User: The target is a bacterial glutaredoxin: MDDAPGDAVPVVMYATGGCVFCLLARRLLKKKGVAFQEIRVDRDPEQWDVMEARSGRHTVPQVFAGERHLGGYSDLAALDRAGELDAALGLSRPGG

The starting nanobody, numbered sequentially, is: QVQLVESGGGLVQPGGSLRLSCAASGFILSDYENTWVRQAPGKGPEWIADISGGSTIYRDDSTKGRFTISRDNAKNTLYLQMTSLKPEDTALYYCTAFGPPEDDPYEIIRYRGPGTQVTVSS

The two are predicted to dock like this:
Amino acid sequence: MDDAPGDAVPVVMYATGGCVFCLLARRLLKKKGVAFQEIRVDRDPEQWDVMEARSGRHTVPQVFAGERHLGGYSDLAALDRAGELDAALGLSRPGG
Amino acid sequence: QVQLVESGGGLVQPGGSLRLSCAASGFILSDYENTWVRQAPGKGPEWIADISGGSTIYRDDSTKGRFTISRDNAKNTLYLQMTSLKPEDTALYYCTAFGPPEDDPYEIIRYRGPGTQVTVSS
């Protein structure tokens, strides 16, 4: 019963290099074991504008799971405290 | 009130040099990541170099060492020394700073100046 789905939800984090909340968000995502793409908006200036348009926000970090905007680090931490982050990231739960 | 103001642009012949300045007010540049970006007519913005709060410098290889970023913390001013200028360096040059807003020390916003024009032409 170990199907590797071809439709895993892509996770993207918009970030800068010197960003404390980006570090914390990165650590949280790694703890969950989710693969994610990090987009350096400080090194790719067009991507800052893309982030603002997609998120309606003007800060980093911003995290997306597919088209769903999960928010910044505080939002991820709140989802995690509520037990909702795994589902928001599209992670499969074990059957027991 | 945060402000970044660039200066030092102008018309220069190929092979020439310019030093761009970016004076910051309302915040301390060394608390932030500072970058230089350029945008040529009809093209997207292009990152050139950055300097961190710890003064670590990163630069894009496309300028092949002709451009040097630096910061004078006492003057709260960022610099871009450009040498061996070529017509393809013609662009609007602007600085950015990435750092926390005053009321939220952990999230990062972008501050940007209006830019200074560099035109390299014979």
């Amino acid at each position: 019963m170990d199907d590797a789905p071809g439709d895993a939800v892509p996770v993207v984090m918009y970030a800068t290099g010197g960003c404390v909340f980006c570090l914390l968000a990165r650590r949280l995502l790694k703890k969950k074991g989710v693969a994610f793409q990090e987009i350096r908006v400080d090194r790719d200036p067009e991507q800052w504008d893309v982030m603002e348009a997609r998120s309606g926000r003007h800060t980093v970090p911003q995290v997306f799971a597919g088209e769903r905007h999960l928010g910044g680090y505080s939002d991820l931490a709140a989802l995690d405290r509520a037990g909702e982050l795994d589902a928001a990231l599209g992670l499969s739960r074990p059957g027991g | 009130q945060v402000q970044l103001v660039e200066s030092g642009g102008g018309l220069v012949q190929p092979g020439g040099s310019l030093r761009l300045s970016c004076a910051a007010s309302g915040f301390i540049l060394s608390d932030y990541e500072n970058t230089w970006v350029r945008q040529a007519p009809g093209k997207g913005p292009e990152w050139i170099a950055d300097i961190s709060g710890g003064s670590t410098i990163y630069r894009d290889d496309s300028t092949k060492g002709r451009f040097t970023i630096s910061r004078d913390n006492a003057k709260n001013t960022l610099y871009l020394q450009m040498t061996s200028l070529k017509p393809e360096d013609t662009a609007l040059y602007y600085c950015t700073a990435f750092g926390p807003p005053e009321d939220d020390p952990y999230e990062i916003i972008r501050y940007r100046g209006p830019g200074t024009q560099v035109t390299v032409s014979s």

Read every structure and binding effect here as a computed prediction, not a measurement.

What happens with the first candidate, F98Y/E102S/I108L?

Advisor: In the binder's CDR3, F98 rests against target T16, D42 and W48, while E102 has no stable partner. I108 packs against target C19 and V60 and shares a backbone hydrogen bond with V60. The candidate is far inferior by the score, and no reliable pose emerges. No single mutation can be blamed, and the starting sequence remains the working design.

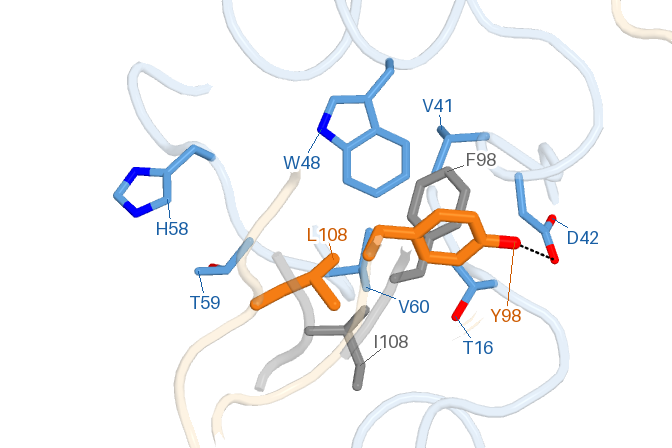
I108L and F98Y near target T16, W48 and V60, with old side chains gray, new ones orange and target residues blue. Throughout, dashed lines are the polar contacts of just the one model drawn; only those that persist from model to model count as bonds in the text.

User: Binder E107 lies against target F21 and T59. What does E107H do?

Advisor: It underperforms badly in silico and leaves the binder without a dependable placement. A bulky, mostly neutral ring apparently cannot replace the flexible, negatively charged glutamate.

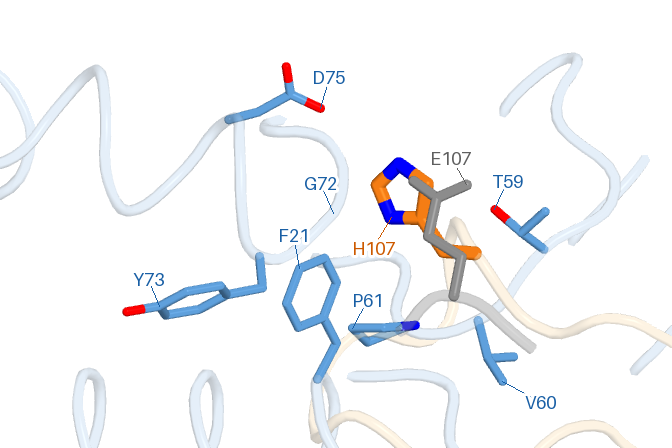
E107H overlaid on the earlier pose, near target F21, T59 and Y73.

User: And E107D, which keeps the charge at that site?

Advisor: This too is strongly disfavored by the calculation, with no convincing pose. Aspartate is one methylene shorter, which suggests that charge alone is insufficient and that glutamate's reach matters.

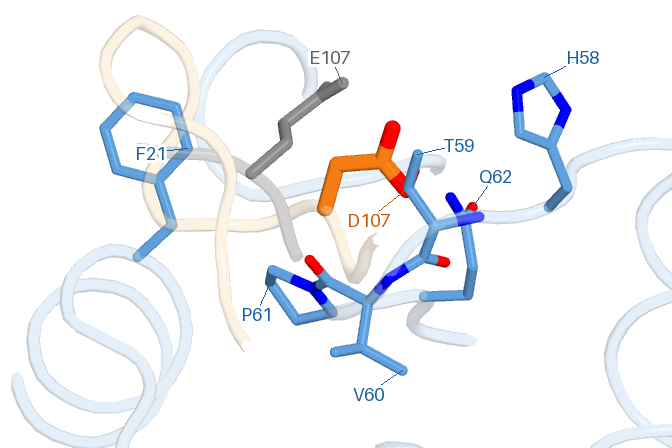
E107D overlaid on the earlier pose, near target F21, H58 and T59.

User: How does D50S/Y106R/I108L fare?

Advisor: Binder D50, in CDR2, forms a salt bridge with target R43. Y106 leans on target F21, and I108 on target C19 and V60. The predicted effect is strongly negative, and the binding geometry is uncertain. Removing the acid may contribute, as may leucine's different branching, but neither is isolated.

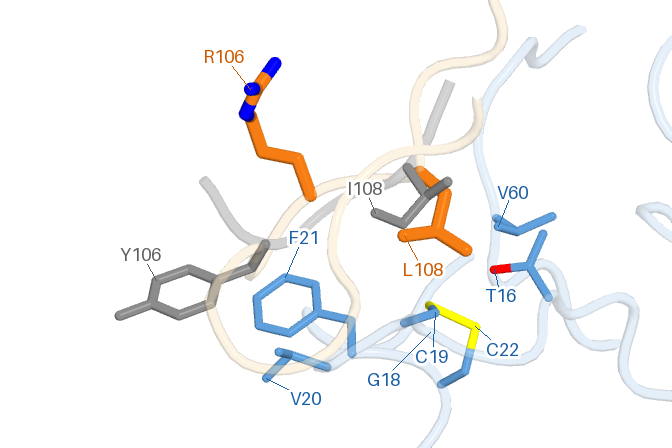
I108L and Y106R superimposed on the earlier pose, beside target C19, F21 and V60.

User: Binder I57, in CDR2, makes no consistent contact. What about I57R?

Advisor: It is expected to enhance affinity and becomes the working design. R57 packs against target R43 despite their shared positive charge. Binder Y106 gains a backbone hydrogen bond with target F21, binder D50 is no longer close to the like-charged target D42, and binder Y58 loses its contact with R43. The new packing and these adjustments plausibly outweigh the repulsion.

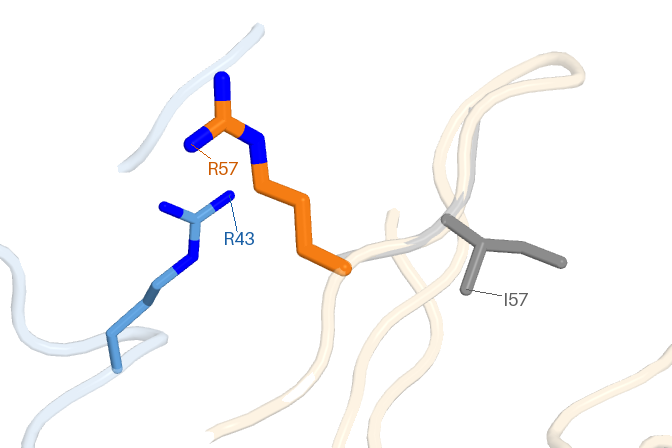
I57R beside target R43, with the old binder laid onto the new pose.

User: What follows from R57K/P105K/Y106G?

Advisor: Binder R57 contacts target R43, and P105 grazes target V20. Y106 covers target V20 and F21, with a backbone bond to F21. The candidate is superior by the score, so all three mutations carry forward. K57 still packs against R43, without the close approach of charges, while K105 and G106 only brush F21. Reduced repulsion may help, but the contacts do not explain why losing the tyrosine's packing is tolerated.

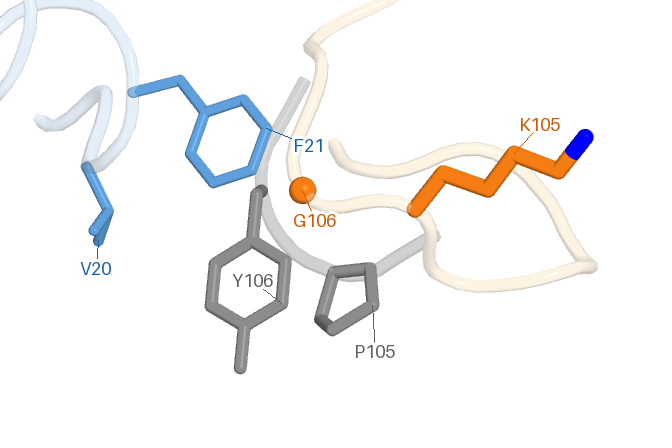
Y106G and P105K beside target V20 and F21.

User: How about F98R/E107N/I109Y?

Advisor: Binder F98 sits against target T16, V41, D42 and W48, E107 against target F21 and T59, and I109 against T59 as well. This combination is expected to reduce affinity sharply, and it yields no trustworthy pose. Shortening residue 107 may be enough, as with E107D, though a charge at 98 or a ring at 109 could also interfere.

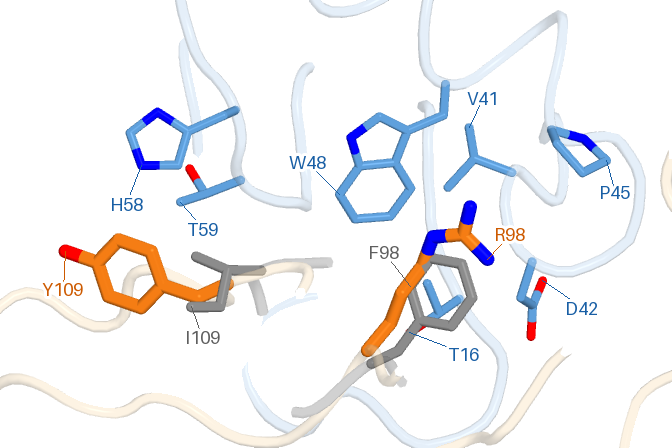
F98R and I109Y near target D42, W48, H58 and T59.

User: What does K57R/F98I/D104N change?

Advisor: Binder K57 touches target R43, F98 spans target T16, V41, D42 and W48, and D104 has no regular partner. The predicted effect is about neutral, so the working design stays. R57 brings like charges close again, I98 keeps only W48, and N104 skims target T59. Binder I109 and R110 gain contact with target H58, R110 adds a salt bridge to target E52, and binder E33 leaves target D42. Gains and losses may cancel.

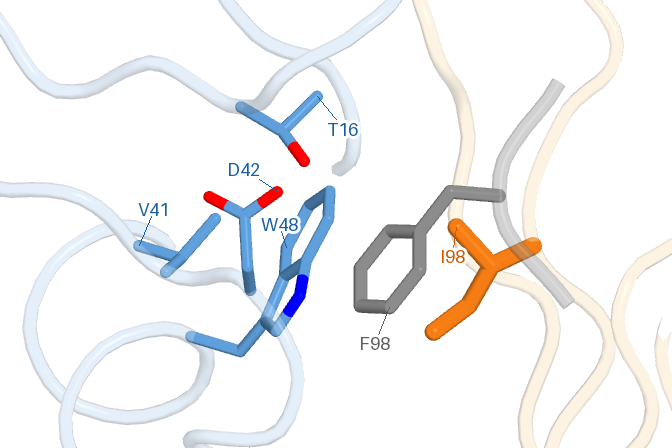
F98I among target T16, V41, D42 and W48.

User: And G106F/I109Y/R110H?

Advisor: Binder G106 hardly reaches target F21, and I109 rests on target T59. R110 lies against target W48 and forms a salt bridge with target D49. The calculation strongly disfavors the candidate and gives no clear pose. Histidine is unlikely to preserve that bridge, and the added rings may crowd the loop, but their effects cannot be separated.

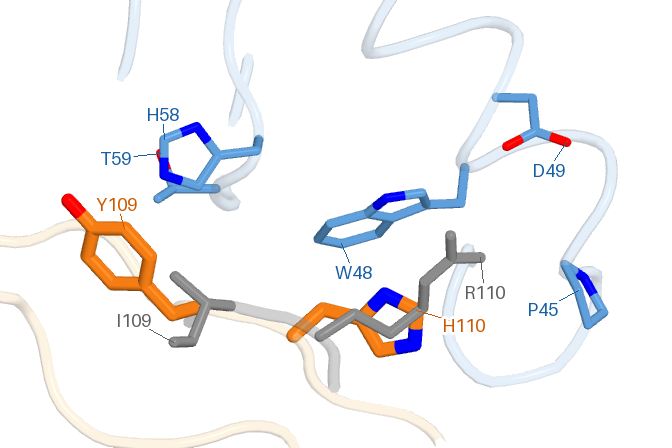
R110H and I109Y near target W48, D49 and T59.

User: What is predicted for D50Y/E107V/R110E?

Advisor: Binder D50 and R110 pair with target R43 and D49, respectively, while E107 contacts target F21 and T59. The candidate falls far below the working design by the score and cannot be placed reliably. Both charge pairs are removed, and an acid at 110 would probably repel D49.

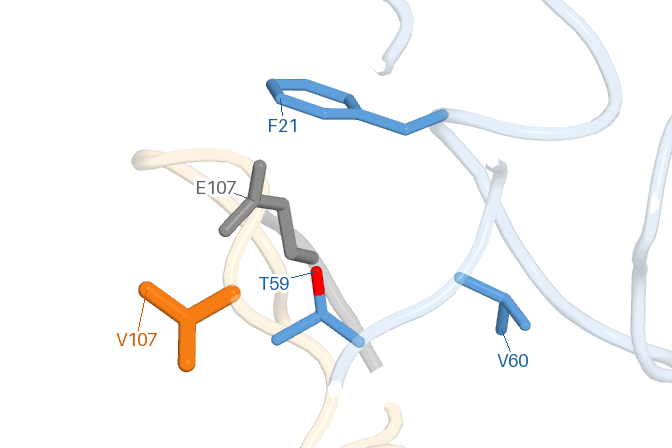
E107V overlaid on the earlier pose, beside target F21, T59 and V60.

User: How does F98I/D104N/K105P compare?

Advisor: Binder F98 contacts target T16, V41, D42 and W48, D104 lacks a steady partner, and K105 grazes target F21. The candidate outperforms the working design in silico and replaces it. I98 packs only against W48, N104 brushes F21, and P105 has no lasting contact. Binder I108 gains target T16 and I109 gains target H58, although K57's charge now approaches target R43.

Binder E33, in CDR1, also leaves target D42, so the smaller residue at 98 may allow a fit that separates these acids. Yet F98I/D104N gives no net gain alongside R57 and K105, so the benefit seems to depend on position 57, 105 or both.

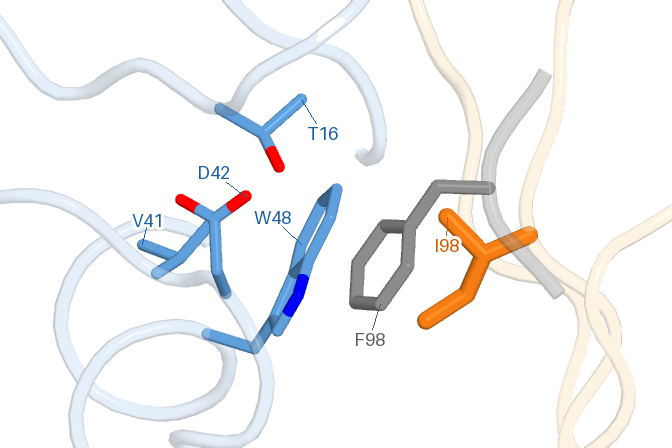
F98I beside target W48, with T16, V41 and D42 also drawn.

User: What about I98F/E107Q/I109S?

Advisor: Binder I98 touches target W48, and I109 touches target H58 and T59. E107 packs against target F21 and T59 and now hydrogen-bonds to T59. A large reduction in affinity is expected. Q107 retains only the T59 packing, and S109 trades its packing for a hydrogen bond to the H58 backbone. F98 regains target T16 and D42, but binder E33 and D50 both sit near that acid. Weaker loop contacts and renewed repulsion are plausible causes.

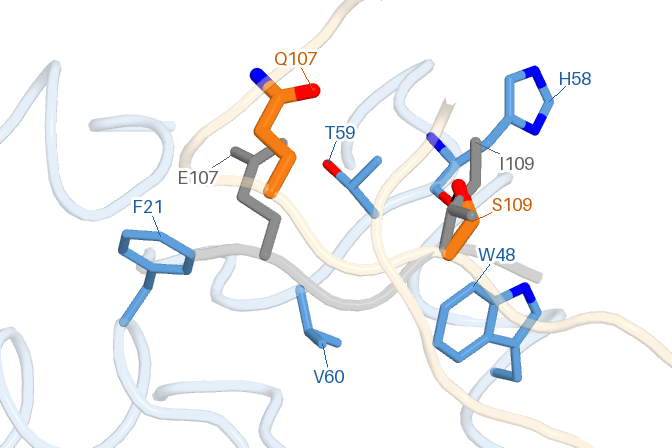
E107Q and I109S near target F21, H58 and T59.

User: And I98W/G106I/E107R?

Advisor: Binder I98 meets target W48, G106 now makes backbone hydrogen bonds with target V20 and F21, and E107 engages target F21 and T59. The candidate underperforms by a wide margin in silico, with no credible pose. Charge reversal at the sensitive position 107 is a likely contributor, though extra bulk at the other sites could also matter.

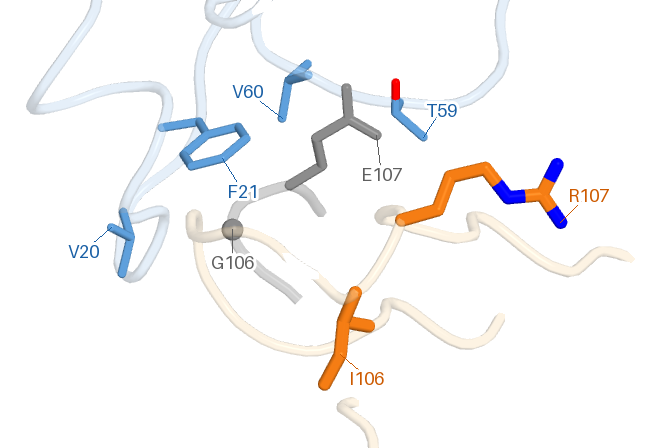
E107R and G106I superimposed on the earlier pose, near target V20, F21 and T59.

User: What happens with D50S/G106A/I108Y?

Advisor: Binder D50 pairs with target R43, and G106 bonds to the backbone of target V20 and F21. I108 nestles among target T16, C19, W48 and V60. The predicted effect is markedly negative. S50 loses the salt bridge, and A106 packs against F21 and keeps that bond but loses the one to V20. Y108 adds packing and a hydrogen bond at target G18 but stops packing against W48 and V60. Binder R110 also loses its backbone bond to target H58. The new contacts apparently cannot repay these losses.

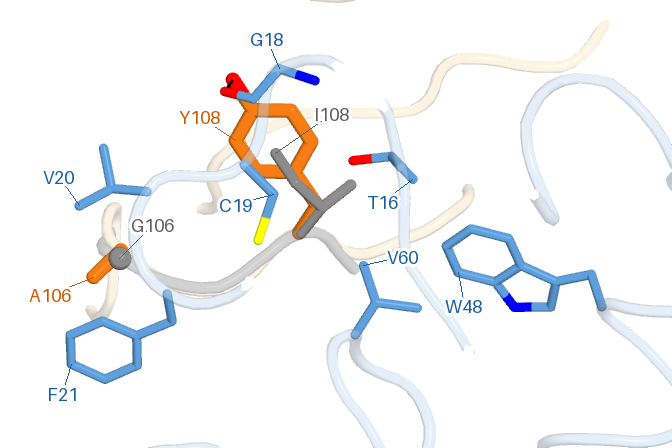
I108Y and G106A near target G18, C19, F21 and V60.

User: How does K57R/I98T/P101S turn out?

Advisor: Binder K57 lies against target R43, I98 against target W48, and P101 has no persistent contact. The candidate is roughly level by the score and is not carried forward. R57 behaves like the lysine, while T98 only grazes W48 and S101 grazes target T59. This suggests that extensive packing at 98 is dispensable.

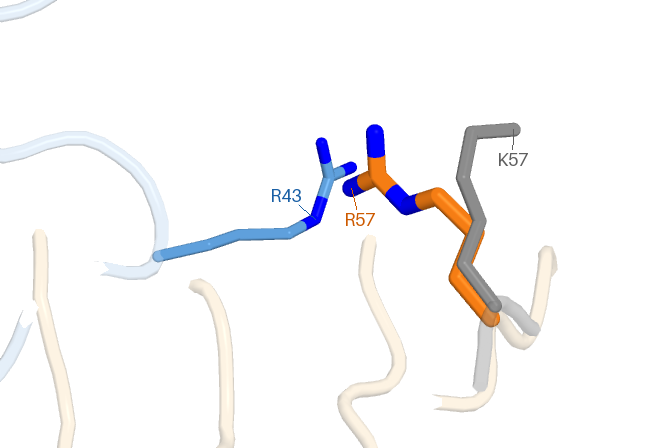
K57R next to target R43.

User: Binder I108 contacts target T16, C19, W48 and V60. What does I108G do?

Advisor: It is inferior by the score. The backbone bond to V60 survives, but the side-chain packing disappears. Binder I109 and R110 lose contacts with target H58, binder R112 loses a salt bridge to target D49, and binder E33 nears target D42. Isoleucine seems to help position the neighboring residues.

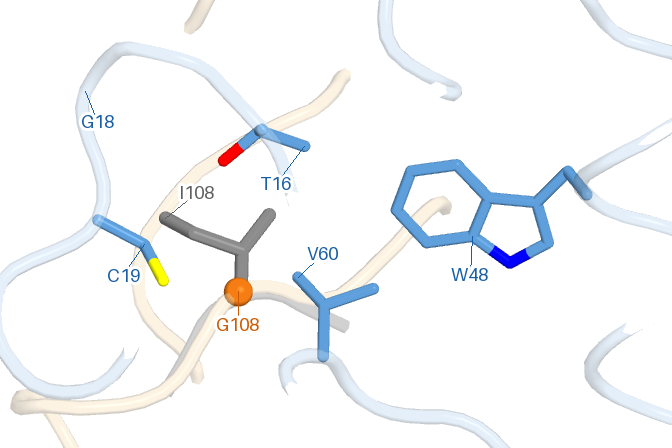
I108G among target T16, C19, W48 and V60.

User: What about K57Q/N104V/R110F?

Advisor: Binder K57 contacts target R43, and N104 brushes target F21. R110 packs against target W48, pairs with target D49 and E52, and bonds to the backbone of target H58. The calculation heavily disfavors this candidate, leaving its pose unresolved. Phenylalanine cannot form those salt bridges, a likely cost, although the other mutations may contribute.

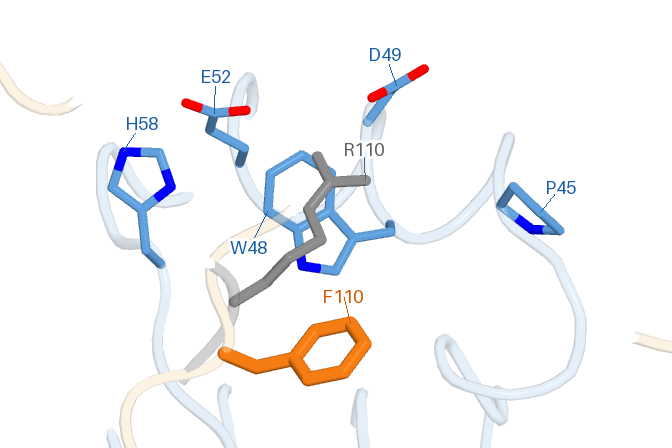
R110F near target W48, D49, E52 and H58.

User: And I108S, at the site lined by target T16, C19, W48 and V60?

Advisor: It is expected to reduce affinity greatly. S108 keeps only the backbone bond to V60, binder R110 loses its bond to target H58, and binder E33 approaches target D42. Like glycine, serine leaves the site unfilled, and a hydroxyl in these largely nonpolar surroundings may add a penalty.

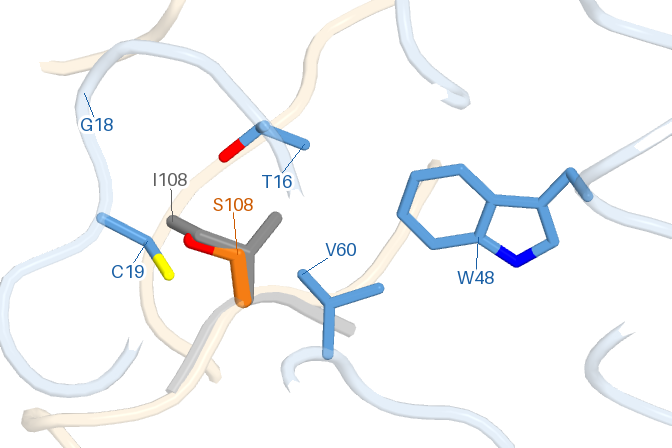
I108S surrounded by target T16, C19, W48 and V60.

User: Which design is best overall?

Advisor: The working design carrying I57K/F98I/D104N/Y106G is far superior to the start by the score, and its interface is predicted with confidence.

Its sequence is: QVQLVESGGGLVQPGGSLRLSCAASGFILSDYENTWVRQAPGKGPEWIADISGGSTKYRDDSTKGRFTISRDNAKNTLYLQMTSLKPEDTALYYCTAIGPPEDNPGEIIRYRGPGTQVTVSS

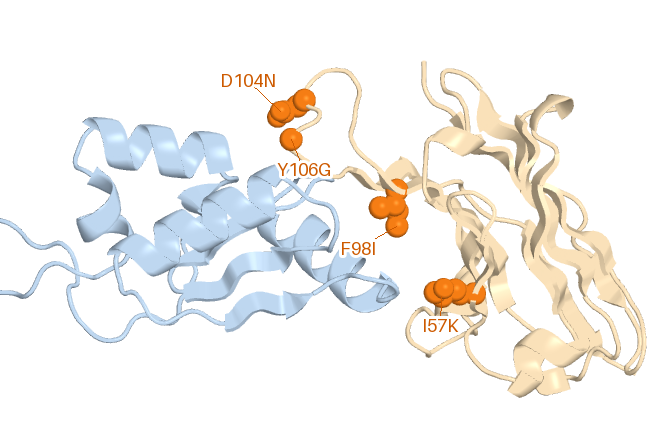
The final complex, with the target pale blue, the binder pale orange and side chains that differ from the start as orange spheres.

User: What does this target want from a binder?

Advisor: The predictions favor an interface centered on CDR3. Binder 107 prefers glutamate against target F21 and T59, and 108 prefers isoleucine among target T16, C19, W48 and V60. Single mutations support both. Combined mutations suggest keeping G106 for backbone bonding to target V20 and F21, I109 against target H58 and T59, and R110 facing target D49 and E52. A side chain smaller than phenylalanine at 98 may help keep binder E33 away from target D42.

Outside that loop, the models favor binder D50 and a long lysine or arginine at 57 beside target R43. Binder framework residues V37, P45 and W47 supply nonpolar packing around target P45, and binder R112 pairs with target D49.

The calculations argue against replacing E107, even with aspartate, against a tiny or polar residue at 108, and against combinations that remove the charges at 50 or 110.